Side-chain variation at an antibody interface with a heavy-metal-associated domain

A histidine set between two cysteines, near the start of a helix, is the most distinctive residue of the site examined on the heavy-metal-associated domain-containing protein from Blautia sp. The binder was an antibody Fv. All structures were computer models, and effects on binding were predicted from those models rather than measured.

Target sequence: NKTLVKVTVNVEGMMCGHCEAHVNKAIQAAFGAEDVVSSHENGTTVFSVPEKVDEAKVEEVIKEAGYEFKGITQE

Starting Fv: VH: QVQLVQSGAEVKKPGASVKVSCKASGYTFTKYDVHWVRQAPGQGLEWMGETMTAPGVDTYNEKFKGKATMTRDTSTSTAYMELSSLRSEDTAVYYCTIRNRHRFGFKYWGQGTLVTVSS VL: DIVMTQTPLSLSVTPGQPASISCRSSQSLLASNGDTLLEWYLQKPGQSPKLLIYKASNLASGVPDRFSGSGSGTDFTLKISRVEAEDVGVYYCFQGYNLPLTFGQGTKLEIK

Backbone model:
């Protein structure tokens, strides 16, 4: 079975669960990920996809949602 | 000047649908999310959901999933809410209001749209 | 869901006297940046709601300074130092912390 790629995005500007929901929805809409978890406490958004995503596209999605992109790791 | 102008009152029979519009002006439409709030006669305020005007996605209060469909048209700066399979319990005033993701408060509200569902 | 509970649900106040409305949230509304995501609204008869207070204690522009908000965590209070006839209506507390966003049940203020 093919192993999913785990994507971790460092995000600043999320302050609460409502902010987390905004980022989750934006990532879900852009990449089709269903189990998006954003944490304002950790400043991260984590999701899984079948193949690596374009990192510039992720940055664009975060900025358009109104938050700051601070880095990305895909494993 | 920021304005939110809603479509006029509607009288509908049970089972019909209605689409309420909220035309925005005086600000950059894609910088604010449009929220919908309902108020049944003699009752309090109830948040129904929001449309993120960019990237164009919607979030619903679970209570209204399947009942409400929220959309937007950025070329006309207009948000819409469609209510389907109307029942008498859907009789209410429906407000649109806006909120920036980084600022607090619903400072600007539409005038409200009364939807009456009766036989 | 975060439940917002207001007390009292109605009150009658003699003009010139103070009024106080309590709101309790079922969980903390403290955001990670230190802001408290609690708002107060007034809906006058026949009108759309109007923002009075944001971040628990900040007066919205154009709101008279006889209104004040206080509280932190889960317990919040709206005070009117001297009630005027124009203050008649229904007051709602509101949390913007978690989905679904929720209002309290409302407190109807009347003049006696």

Numbering runs sequentially along each chain; binder residues are marked VH or VL, and unmarked residues belong to the target. Initially, the VL loops and VH F104 covered the stretch from M15 to H18. CDR-H2 lay along the helix bearing H18, H22, K25 and A26, while CDR-H3 reached E64, A65 and G66 at the end of another helix. Each design was compared with its parent sequence, the best obtained up to that point.

The first design, VL A31E + VL Y97F, scored below the parent sequence. Both positions kept their contacts, but VH F104 and VL S32 each lost an interaction with M15, and VH H102 stopped packing against G66. A carboxylate may be a poor neighbour for the nonpolar M15, although the mutations were not separated.

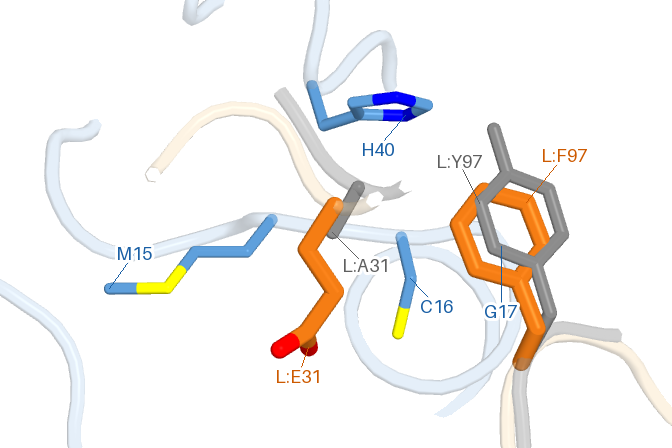
VL A31E + VL Y97F beside M15, C16, G17 and H40, with old side chains in gray, new ones in orange and target residues in blue. Here and below, any dashes link polar atoms that lie close in one sampled model; a bond that most other predictions lack is treated as absent in the text.

VH E50S, in CDR-H2, was predicted to be strongly deleterious. The glutamate had hydrogen-bonded to both H18 and H22, which lie a helical turn apart. Serine is probably too short to bridge the two rings, but the variant could not be placed reliably on the target, leaving its contacts unknown.

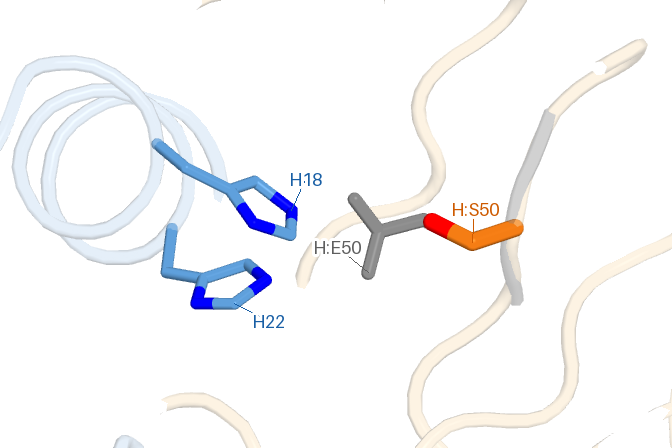
VH E50S, laid onto the pose of the parent sequence, with H18 and H22.

VH H35S + VH R101W + VL N98S scored far below the parent sequence. Previously, VH R101 had rested against H22 and bonded to the backbone of E64 and A65, VL N98 had bonded to the G17 backbone, and VH H35 had grazed H18. No dependable model of the new complex emerged, so the penalty could not be traced to any one change.

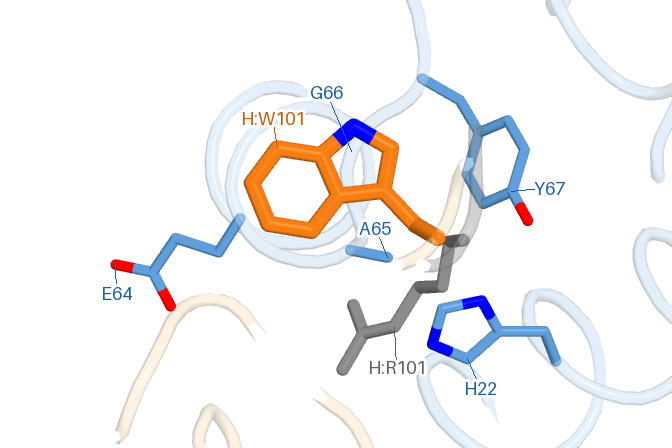
VH R101W with H22, E64, A65, G66 and Y67.

VH M52Q was expected to hurt binding. Like methionine, glutamine lay against H22, and it added a hydrogen bond to that residue's backbone, while VH D33 also bonded to H22. However, VH H102 lost its packing against G66 and VL S32 its side-chain bond to M15. The new polar contacts may not have repaid these losses and the cost of desolvating an amide.

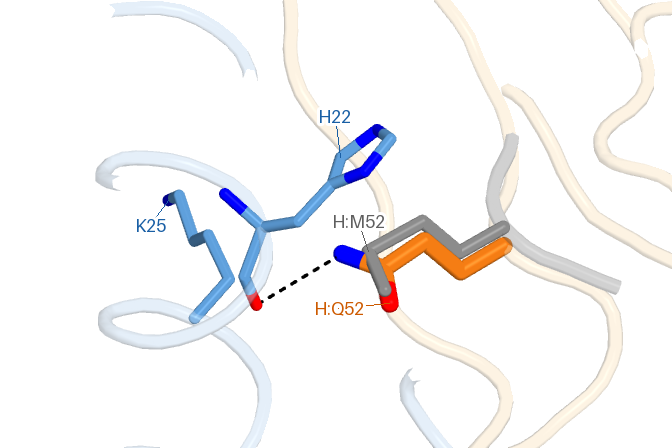
VH M52Q beside H22 and K25.

The combination VH V57Q + VH R101A + VL N33F was predicted to be deleterious. The glutamine reached A26 as well as K25, and the phenylalanine G13 as well as M15. Alanine, in contrast, kept none of the arginine's contacts with H22, E64 and A65. That truncation plausibly outweighed the added packing, though it was not tested alone.

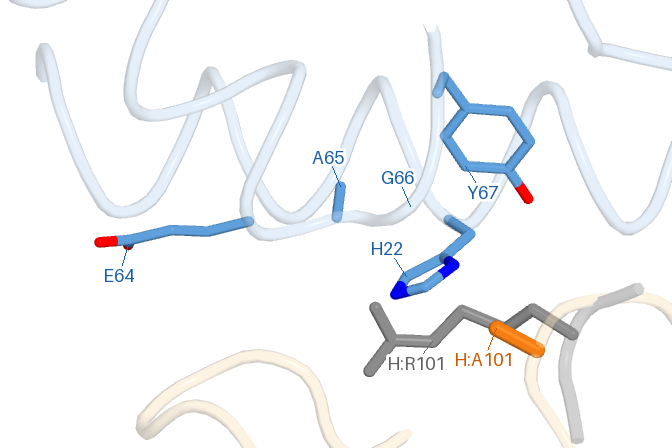
VH R101A with H22 and the segment from E64 to Y67.

VL S32T, in CDR-L1, was predicted to be neutral and was not retained. Threonine preserved the main-chain hydrogen bond with M15 but lacked the bond that the serine hydroxyl had made to the same backbone. That side-chain bond therefore appeared to contribute little.

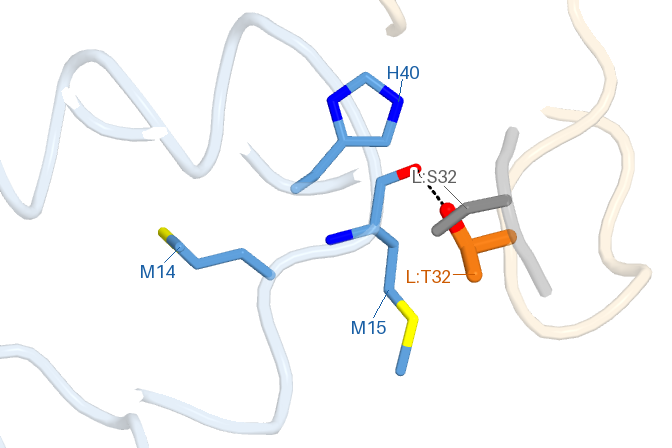
VL S32T beside M14, M15 and H40.

With VH D58N + VH R101L + VL Y97L, the design scored below the parent sequence. VH L101 touched G66 but, having no side-chain donor, could not replace the arginine's hydrogen bonds. VL L97 stayed against C16 yet lost the main-chain bond to G17, while VH N58 remained marginal to K25. Either loss of backbone recognition could have contributed.

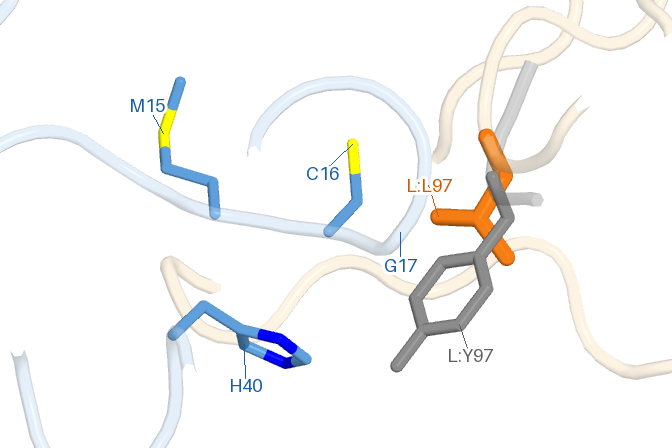
VL Y97L with M15, C16, G17 and H40.

VH P55L, in CDR-H2, was predicted to be beneficial, and this design became the parent sequence. Proline had packed only against A26, whereas leucine also reached E64 and A65. The longer aliphatic side chain probably helped by spanning the two helices, where alanine methyl groups and the glutamate's methylenes offer nonpolar surface.

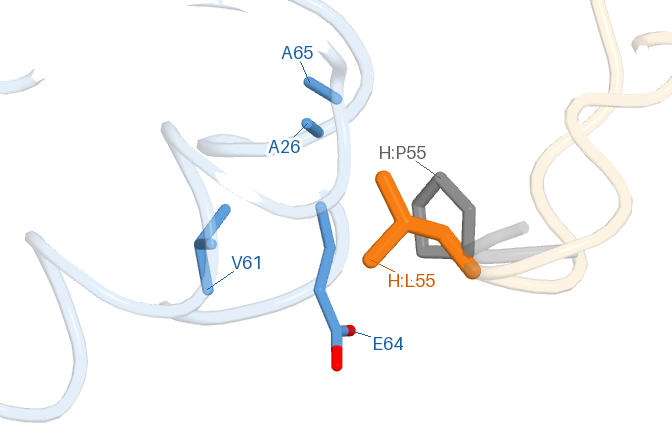
VH P55L among A26, V61, E64 and A65.

VH A54H + VL Y97L scored far below the new parent sequence. Where alanine had only brushed E64, histidine packed against it and bonded to its backbone, but VH L55 lost its own contact there. Meanwhile, VL L97 again lacked the bond to G17, and VL L37 no longer met C16. Competition for E64 and a looser fit around C16 were both possible causes.

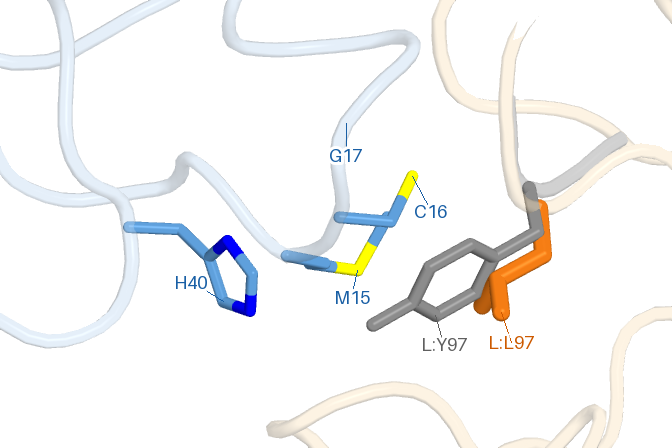
VL Y97L beside M15, C16, G17 and H40.

VL S32G + VL G96R + VL L99F was expected to hurt considerably. VL G32 kept the main-chain bond to M15 while giving up the hydroxyl bond. In CDR-L3, VL R96 bonded to H18 through its backbone, and VL F99 added H22 to the leucine's contacts with H18 and A21. These changes, mostly gains, did not explain the result, although two larger residues may have crowded H18.

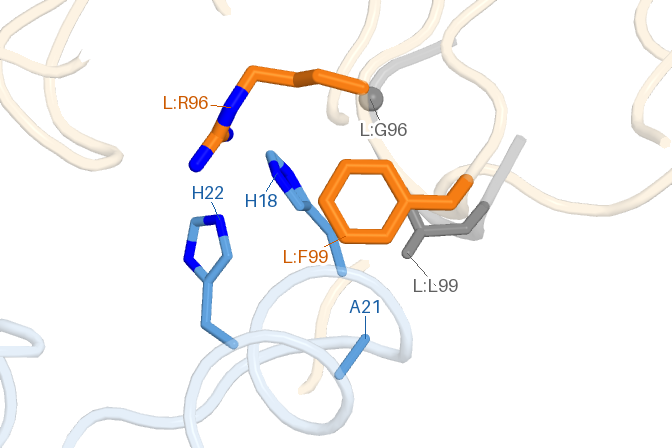
VL G96R + VL L99F with H18, A21 and H22.

VH D58S + VH G105K scored above the parent sequence, and both mutations were carried forward. Serine, like aspartate, only skirted K25, and VH position 105, in CDR-H3, made no persistent target contact before or after. The one gain was packing between the neighbouring VH V57 and A29. An indirect adjustment of the loops was possible, but the contacts gave no clear explanation.

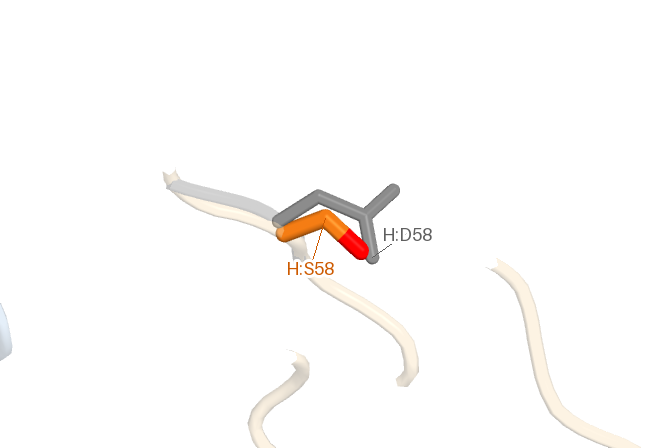
VH D58S, with no target residue near enough to be drawn.

VH V57L + VH R103E + VL T36S was expected to help and became the next parent sequence. Leucine kept the valine's contacts with K25 and A29, and the VH S58 backbone gained a bond to K25. VH R103 had by then engaged H22, A65 and Y67; glutamate gave up those contacts, while VH R101 and VH H102 settled against Y67. VL position 36 stayed off the interface. Better seating of CDR-H2, or relief of competition between the two arginines, might account for the gain.

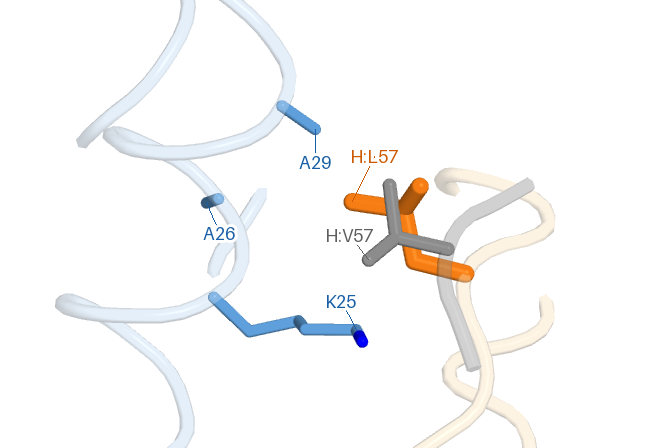
VH V57L beside K25, A26 and A29.

VH E50S + VL N98T was predicted to be deleterious. Serine lost the bonds to H18 and H22, although VH D33 now bonded to H22 and VL T98 packed against G17. These contacts, or the altered parent sequence, may explain why the penalty was milder than for VH E50S alone.

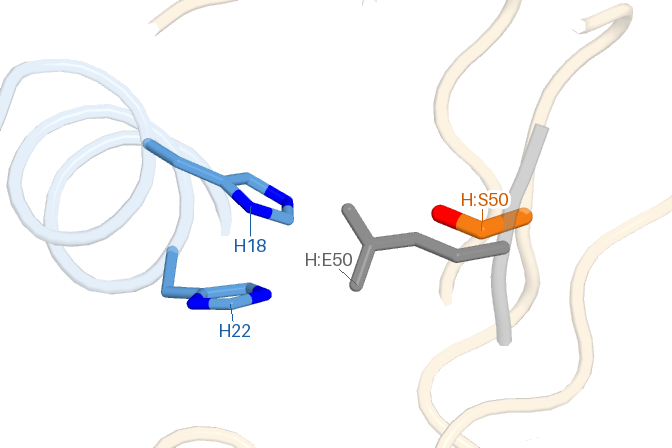
VH E50S with H18 and H22.

The design carrying VH E50L + VH R101K + VL Y97M scored far below the parent sequence. Leucine still touched H18 but could bond to neither histidine. Lysine lay along A65, G66 and Y67 without the arginine's bond to A65 or its contact with H22, and methionine lacked a bond that the tyrosine made to H40 in this parent sequence. Packing apparently could not substitute for these polar interactions.

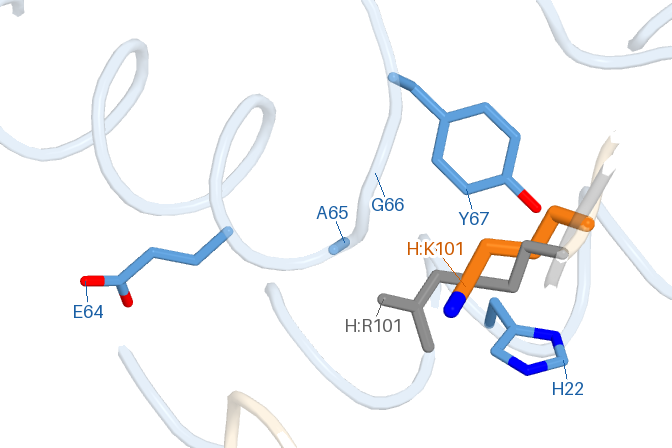
VH R101K with H22, E64, A65, G66 and Y67.

For VH D33E + VH L57D + VH S58A, the predicted effect was strongly deleterious. VH E33, in CDR-H1, reached H22, but VH D57 retained only glancing contact with K25 and A29. The backbone bond from VH position 58 to K25 disappeared, and VH L55 shifted from E64 to A26. Despite the lysine's charge, this patch may suit an aliphatic partner better than a short carboxylate, though the aspartate was not tested alone.

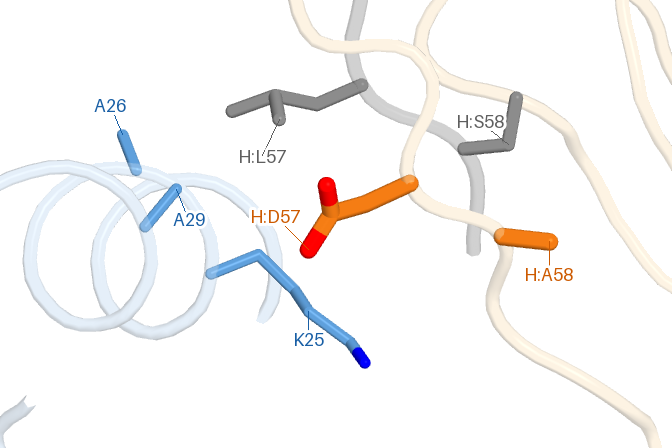
VH L57D + VH S58A beside K25, A26 and A29.

The best design overall carried VH P55L + VH V57L + VH D58S + VH R103E + VH G105K + VL T36S. It scored far above the starting Fv, and its interface was predicted with confidence.

Final Fv: VH: QVQLVQSGAEVKKPGASVKVSCKASGYTFTKYDVHWVRQAPGQGLEWMGETMTALGLSTYNEKFKGKATMTRDTSTSTAYMELSSLRSEDTAVYYCTIRNRHEFKFKYWGQGTLVTVSS VL: DIVMTQTPLSLSVTPGQPASISCRSSQSLLASNGDSLLEWYLQKPGQSPKLLIYKASNLASGVPDRFSGSGSGTDFTLKISRVEAEDVGVYYCFQGYNLPLTFGQGTKLEIK

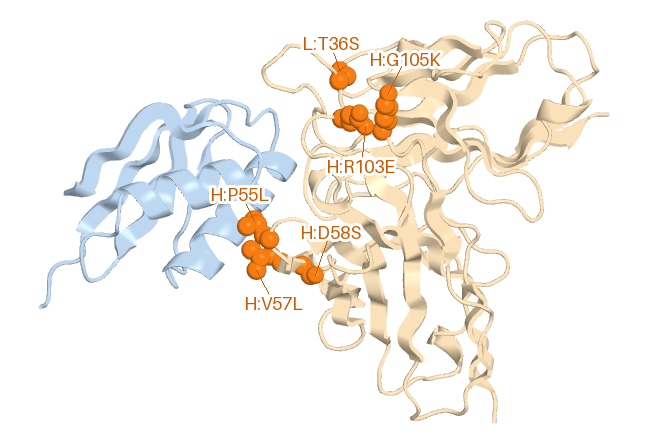
The final complex, with the target in pale blue, the binder in pale orange and side chains that differ from the start as orange spheres.

Taken together, the predictions favored a polar centre flanked by nonpolar packing. The centre was a glutamate at VH 50, long enough to bridge H18 and H22, with methionine preferred to glutamine at VH 52. Arginine at VH 101 bonded to the A65 backbone, and tyrosine at VL 97 covered C16 and reached H40; every design replacing either scored lower, though always alongside other mutations. On the flank, leucine at VH 55 was the only individually isolated gain, and an aliphatic residue at VH 57 appeared to suit K25 and A29. VL 32, which held M15 through its backbone, accepted serine or threonine.

The predictions disfavored removing the VH 50 carboxylate and, less certainly, placing acidic residues against M15 or the K25 and A29 patch, or adding bulk around H18. They favored extending nonpolar contact along the helices while the hydrogen bonds to the two central histidines stayed intact.